A minibinder at the surface of a DUF6438 protein

The target was a DUF6438 domain-containing protein from Bacteroidota, possibly one domain of a larger chain. Its site combined strands and loops, offering exposed methionines, aromatic rings and several arginines.

Target sequence: MSPFSIKTYHFFKIGFAFSILAILFSCNQKSKVANTFVPLEISIALQKTMCYGTCPSYNFEVLNNGKATLRVGRFAEEVLGRTLDNGNYEGTAPLDEVSDIIQYAQGSGYFLLEDRYDNPMIMDIPATISTINGKTVFNRYDGPNLTELYKKIENLMSKIDWTAKPETEK

Starting binder, 83 residues: QNYVVGVTAWRDSNGEVEANAFIDRPDATVEEIQELRDLIKERLQDVPFNWQEVEMETSADSPEEIAEEVIEEFYEEDYKEQQ

The two are predicted to dock like this:
Amino acid sequence: MSPFSIKTYHFFKIGFAFSILAILFSCNQKSKVANTFVPLEISIALQKTMCYGTCPSYNFEVLNNGKATLRVGRFAEEVLGRTLDNGNYEGTAPLDEVSDIIQYAQGSGYFLLEDRYDNPMIMDIPATISTINGKTVFNRYDGPNLTELYKKIENLMSKIDWTAKPETEK
Amino acid sequence: QNYVVGVTAWRDSNGEVEANAFIDRPDATVEEIQELRDLIKERLQDVPFNWQEVEMETSADSPEEIAEEVIEEFYEEDYKEQQ
């Protein structure tokens, strides 16, 4: 009946002597099937557009499997803690830190925000665009103070070991 | 007279083109910047790209001319990335 009702708790140190088809109950195989394809979606993204001046610009994305990409624009050295040439990079984000950022966003009310905070009458300012689990917020003017969220995402971005994509990769 | 413009263009999660821009010219108007953004969105709609930016000096006399120069810079970057 249930393995837990008799003693098979995964303790498999001894005592298997007789009739239990642990391999047949390879729930591990069901877990392999349960690991069937989950669509790749963006879990965290942060983008900053250029300004006239020394604003950093970049496009950072992390997929739900931890795969990360970064397009480096201008003036990103301080955010990254190192110098990377303008270009495209890939790396891997630790999923526990991604999860911590998502939990912070939920606890801070991110998913209740408007999609767009802007005033087209205001010229010459950069925009910050964030995406967390399907919720995208465009923040250019008179939006909520998301500075702490952005810092957490940028801290994750600075920890990733970025590898330049080959120039011949089209 | 020469002045500086900057454009960032990207595709949103729905695949639609978005843009942000600045024009560092004292007499630039909101309408000029809005027109520039709209032209960039329209002209990049069917171009394969993900994210592009440019900052350049220009002497263009209209948002149409600015957009043309910006798109030429974007095409150069797209061509390089496809090589």
């Amino acid at each position: 009946m249930s393995p837990f009702s008799i003693k098979t708790y995964h303790f498999f140190k001894i005592g298997f002597a007789f009739s239990i088809l642990a391999i047949l109950f390879s729930c591990n195989q069901k877990s392999k099937v349960a690991n069937t394809f989950v669509p790749l979606e963006i879990s965290i993204a942060l983008q900053k557009t250029m300004c006239y001046g020394t604003c950093p610009s970049y496009n950072f994305e992390v997929l739900n499997n931890g795969k990360a990409t970064l397009r480096v624009g201008r003036f990103a050295e301080e955010v990254l803690g190192r110098t990377l040439d303008n270009g495209n990079y890939e790396g891997t984000a630790p999923l526990d830190e991604v999860s911590d950022i998502i939990q912070y966003a939920q606890g801070s009310g991110y998913f209740l925000l408007e999609d767009r905070y802007d005033n087209p009458m205001i010229m010459d300012i950069p925009a910050t665009i964030s995406t967390i689990n399907g919720k995208t917020v465009f923040n250019r003017y008179d939006g909520p103070n998301l500075t702490e969220l952005y810092k957490k995402i940028e801290n994750l971005m600075s920890k990733i070991d970025w590898t330049a994509k080959p120039e011949t990769e089209k | 007279q020469n002045y500086v413009v900057g454009v960032t263009a990207w595709r949103d999660s729905n695949g639609e083109v978005e843009a942000n821009a600045f024009i560092d010219r004292p007499d630039a108007t909101v309408e000029e910047i809005q027109e520039l953004r709209d032209l960039i969105k329209e002209r990049l709609q069917d171009v394969p790209f993900n994210w592009q930016e440019v900052e350049m000096e220009t002497s263009a006399d209209s948002p149409e001319e600015i957009a043309e120069e910006v798109i030429e810079e974007f095409y150069e970057e797209d061509y390089k990335e496809q090589q």

The binder met this site with three strands, two helices and a loop. The structures and binding effects described here, however plausible, were computed and not measured.

The first candidate carried V30L. Val30, in the binder's first helix, rested against the target's Met121 and Met123. The change ranked far worse. Leucine kept both methionines and also reached the target's Pro120, but the larger side chain may have fitted the helix or the site poorly.

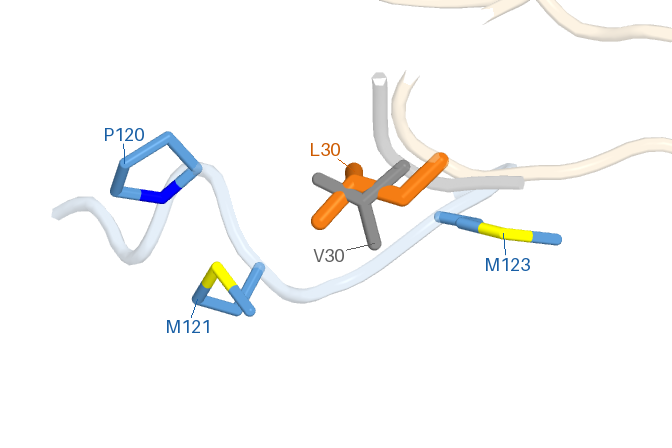
V30L beside the target's Pro120, Met121 and Met123, with the old side chain gray, the new one orange and target residues blue. Here and below, any dashes link polar atoms that lie close in one sampled model; a bond that most other predictions lack is treated as absent in the text.

R37G removed an arginine in the same helix that lay near the like-charged Arg140 of the target. It was computed to be strongly unfavorable. Glycine made no steady contact, and although binder Asn20 found new partners, hydrogen bonds to the target's Asp124 and Ile125 disappeared. Any relief of repulsion was perhaps outweighed by glycine loosening the helix.

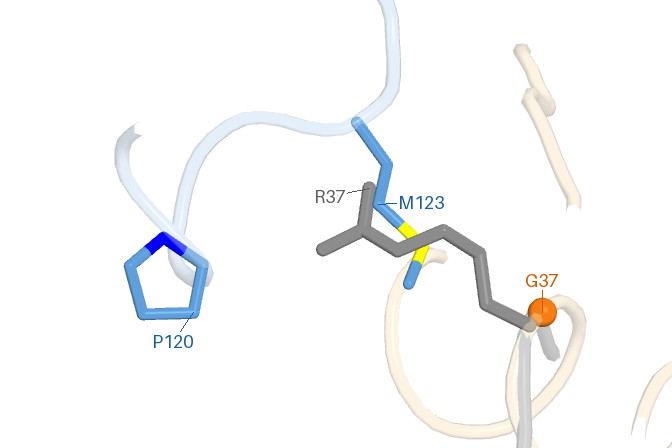
R37G with the target's Pro120 and Met123.

V4I enlarged a first-strand valine that touched the target's Tyr52. The ranking stayed about level, and the starting design was retained. Isoleucine had no lasting contact, and binder Trp51 lost its backbone hydrogen bond to target Arg71, suggesting that neither interaction was decisive.

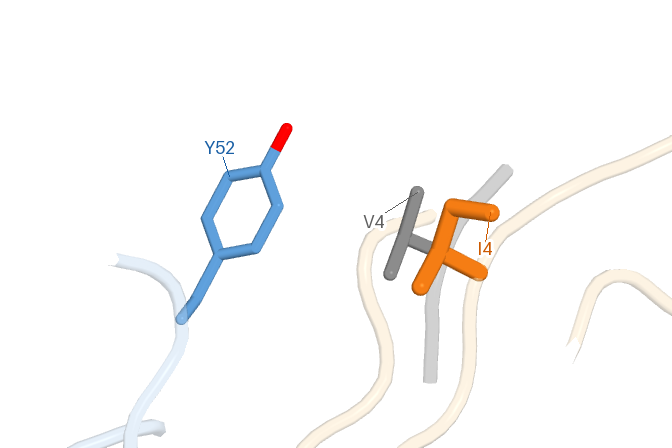
V4I with the target's Tyr52.

D24G replaced a loop aspartate that lay against target Tyr52 and hydrogen-bonded to it. This candidate ranked better and became the best design so far, so later candidates carried Gly24. Glycine only grazed the tyrosine, and binder Val4 lost contact with it too. Those losses did not explain the gain; the loop may have benefited from glycine's wider range of backbone angles.

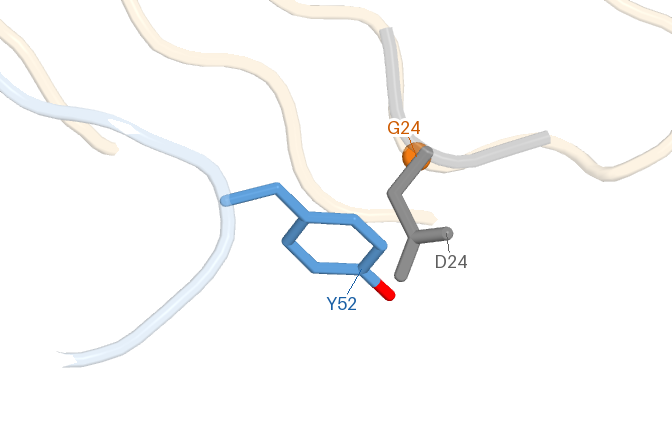
D24G with the target's Tyr52.

In the third strand, W51Y exchanged a tryptophan that lay across the target's Gln47, Tyr58, Asn59 and Arg71. The result ranked worse. Tyrosine lost Tyr58 while keeping the others, and a new contact between binder Asp78 and target Lys170 did not compensate. The broader indole ring probably covered this surface more fully.

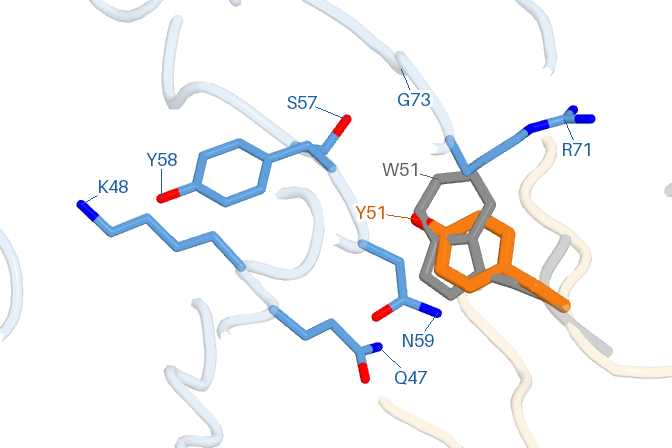
W51Y among the target's Gln47, Tyr58, Asn59 and Arg71.

I23V shortened a second-strand residue whose backbone hydrogen-bonded to target Asp124. It was computed to be roughly neutral and was not kept. The bond survived, as might be expected of a main-chain interaction, though binder Trp51 drew away from target Gln47.

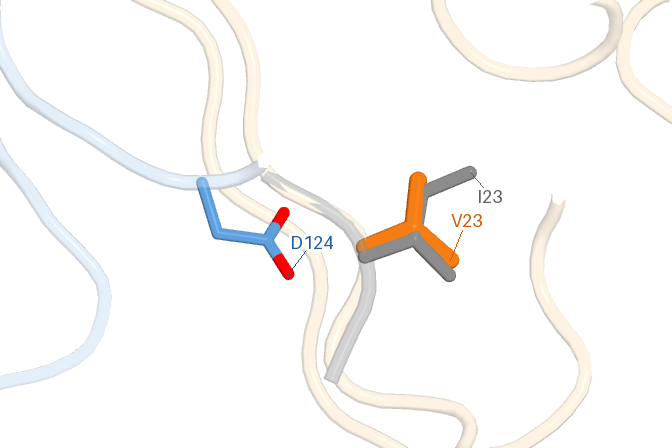
I23V with the target's Asp124.

V54D put an acid in place of a third-strand valine that only brushed target Met50. The candidate ranked far worse. No reliable bound arrangement emerged, so new contacts could not be assigned. Valine favors strands, and a charged substitute may have disturbed the binder's own fold.

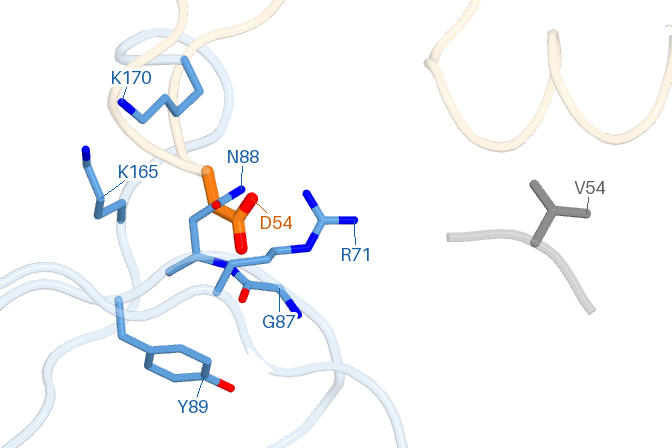
V54D, overlaid on the earlier design's pose, with the target's Arg71, Asn88 and Lys170.

E53H altered the neighboring glutamate, which leaned on the target's Met50 and hydrogen-bonded to its Ser57. The change was computed to be highly unfavorable, leaving the binder's placement uncertain. A rigid, largely uncharged ring presumably could not reproduce the reach and hydrogen bonding of glutamate.

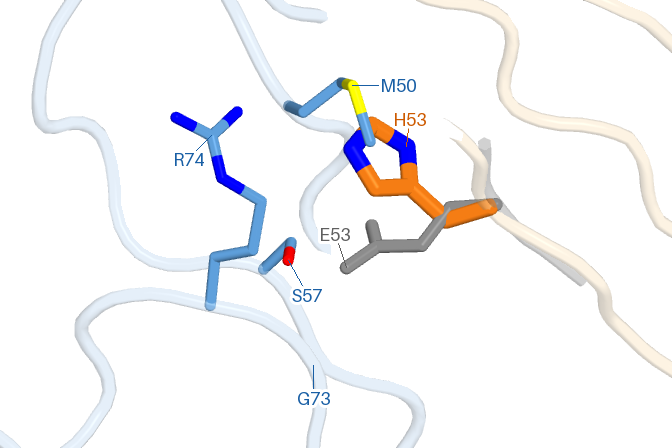
E53H, overlaid on the earlier design's pose, with the target's Met50, Ser57 and Arg74.

V54E returned to the binder valine at the margin of target Met50, this time with a longer acid. It ranked far below the best design so far, with no dependable docking. Both acids having fared alike, negative charge or the loss of valine's nonpolar bulk seemed a likelier cause than side-chain length.

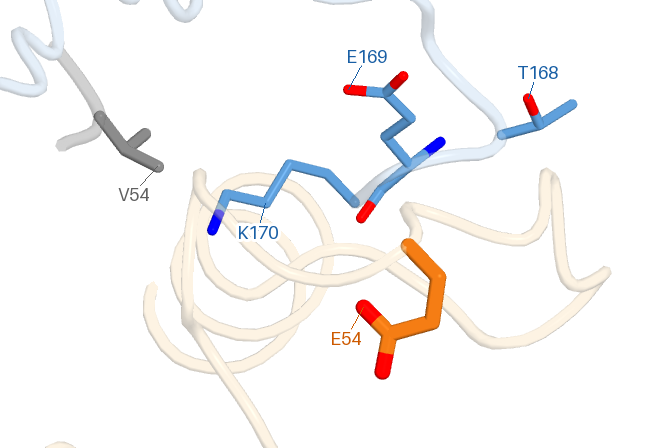
V54E, overlaid on the earlier design's pose, with the target's Thr168, Glu169 and Lys170.

T29I replaced a loop threonine just ahead of the first helix, in faint contact with target Met123. The computed effect was strongly unfavorable, and the complex could not be modelled with confidence. A threonine so placed often caps a helix with its hydroxyl, a possible role that isoleucine could not fill.

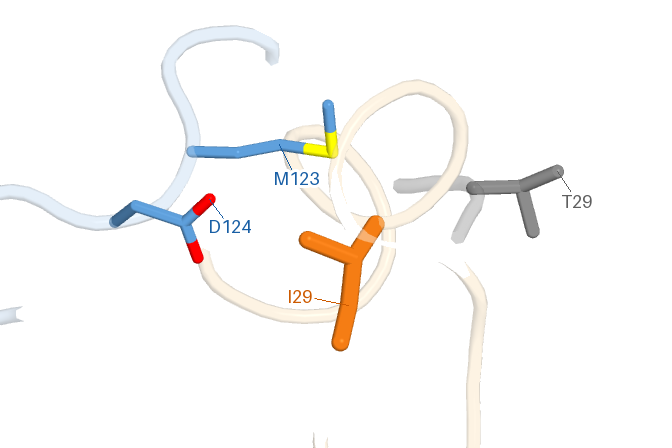
T29I, overlaid on the earlier design's pose, with the target's Met123 and Asp124.

N20D changed a second-strand asparagine that sat against target Thr49 and hydrogen-bonded both to it and to the backbone of target Ile125. It ranked worse. Aspartate kept Thr49 and gained a salt bridge to target Arg140, but lost Ile125. Binder Thr8 gave up its bond to target Met50, and binder Phe22 and Ile23 both parted from target Asp124. The new ion pair apparently did not repay this wider disruption.

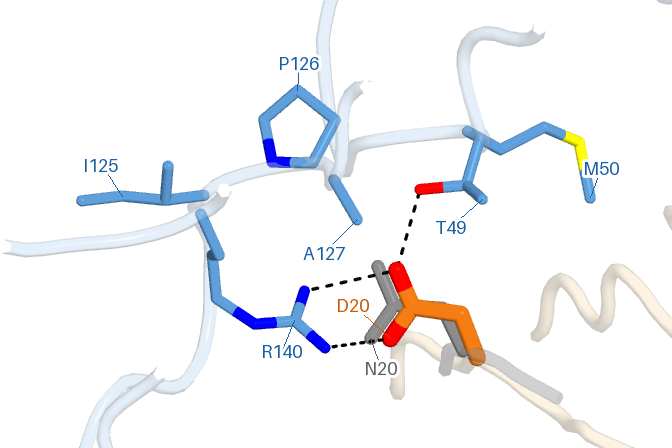
N20D with the target's Thr49, Met50, Ile125 and Arg140.

E53R reversed the charge of the binder glutamate that met target Met50 and Ser57. This candidate ranked much worse and yielded no trustworthy pose. Like histidine, arginine removed a carboxylate that probably suited both the serine and the nearby target Arg74.

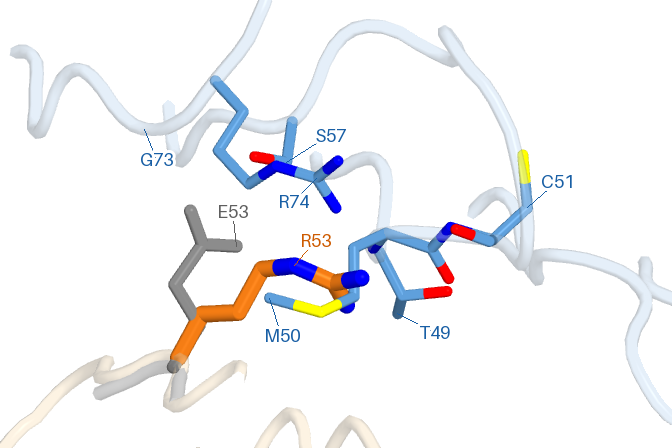
E53R, overlaid on the earlier design's pose, with the target's Met50, Ser57 and Arg74.

N20F placed an aromatic ring where the binder's asparagine had bridged target Thr49 and Ile125. The change was computed to be unfavorable. Phenylalanine packed against both residues and target Pro126 but could offer no side-chain hydrogen bonds. As with aspartate, binder Phe22 and Ile23 lost target Asp124, suggesting that the strand had been unsettled.

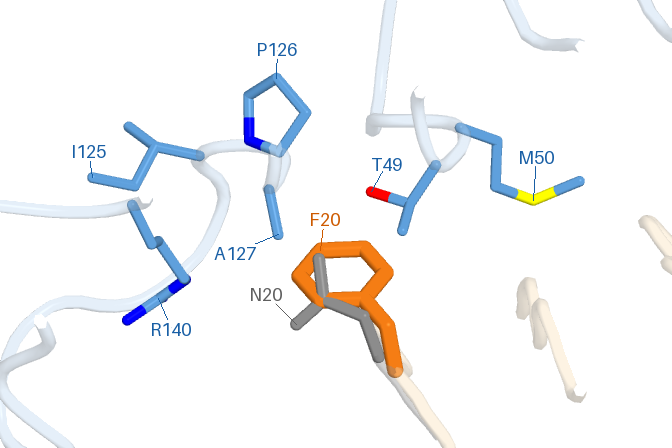
N20F with the target's Thr49, Ile125 and Pro126.

N20Q lengthened the same bridging asparagine by one methylene. The ranking hardly moved, and Asn20 stayed. Glutamine touched target Thr49 without either original hydrogen bond, and binder Ile23 again lost target Asp124, so those bonds appeared dispensable. Unlike aspartate and phenylalanine, this neutral amide left binder Phe22 against Asp124, which may explain why it was tolerated.

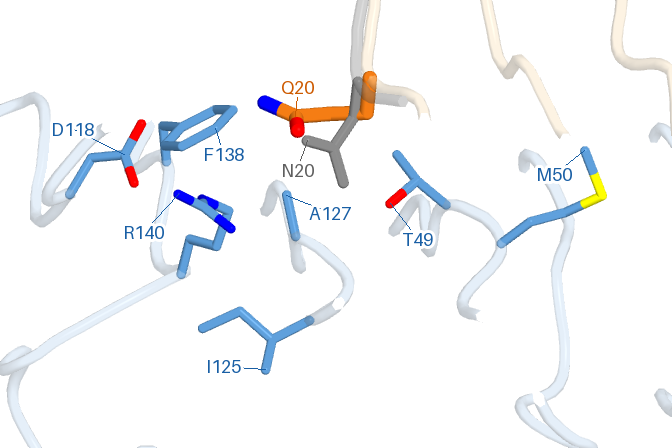
N20Q with the target's Thr49, Ile125 and Arg140.

V30P introduced proline at the helical valine that rested on target Met121 and Met123. It ranked better and joined D24G in the best design so far. Proline touched the same methionines, so the contacts alone did not account for the gain. Its ring was compact where leucine had been bulky, and may have steadied the start of the helix.

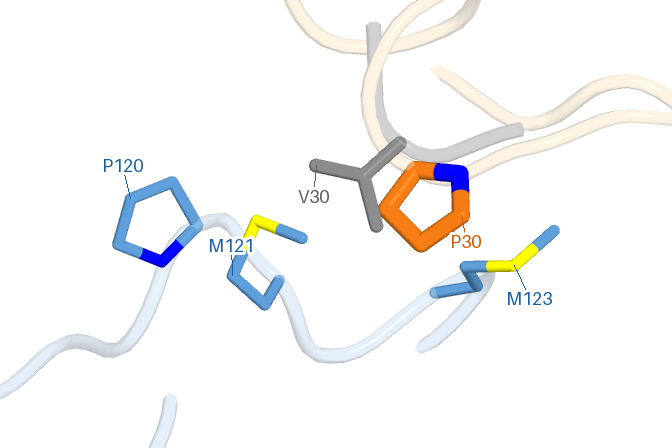
V30P with the target's Pro120, Met121 and Met123.

I33V trimmed a first-helix isoleucine that lay against target Met123. The change was computed to make little difference and was not adopted. Valine still reached the methionine, apparently well enough, while binder Gln52 lost a hydrogen bond to target Arg71.

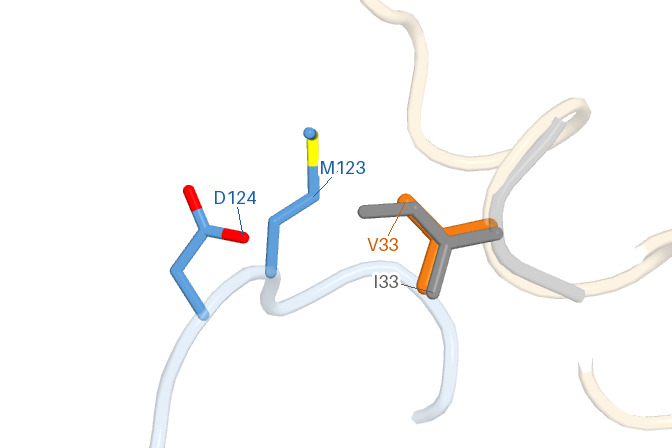
I33V with the target's Met123 and Asp124.

The best design overall carried D24G and V30P. It ranked better than the start, and its interface was predicted with confidence.

Final binder: QNYVVGVTAWRDSNGEVEANAFIGRPDATPEEIQELRDLIKERLQDVPFNWQEVEMETSADSPEEIAEEVIEEFYEEDYKEQQ

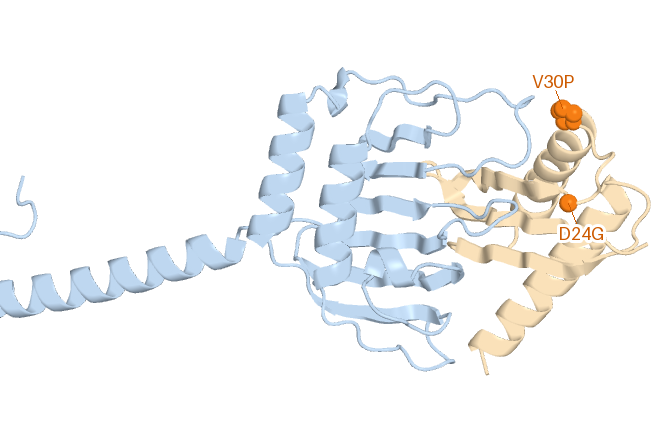
The final complex, with the target pale blue, the binder pale orange and the changed positions shown as orange spheres.

For this target, the predictions favored a broad tryptophan at binder position 51, over the target's Tyr58, Asn59 and Arg71, and glutamate at 53, beside its Met50 and Ser57. They favored a neutral amide at 20, facing target Thr49, and compact nonpolar residues against the target's Met121 and Met123: proline at 30, and isoleucine or valine at 33. Glycine was preferred to aspartate at 24. Binder Thr8, Trp10 and Phe22 supplied further packing, while binder Glu18, Glu55, Asp78 and Glu81 paired with the target's Arg116, Arg74, Lys170 and Arg71, respectively, though none of these positions was varied.

The predictions disfavored leucine at binder position 30, tyrosine at 51, histidine or arginine at 53, and aspartate or phenylalanine at 20. They also argued for keeping binder Thr29, Arg37 and Val54 over the substitutes tried, since residues with slight or seemingly awkward contacts may have been supporting the fold that presented the interface.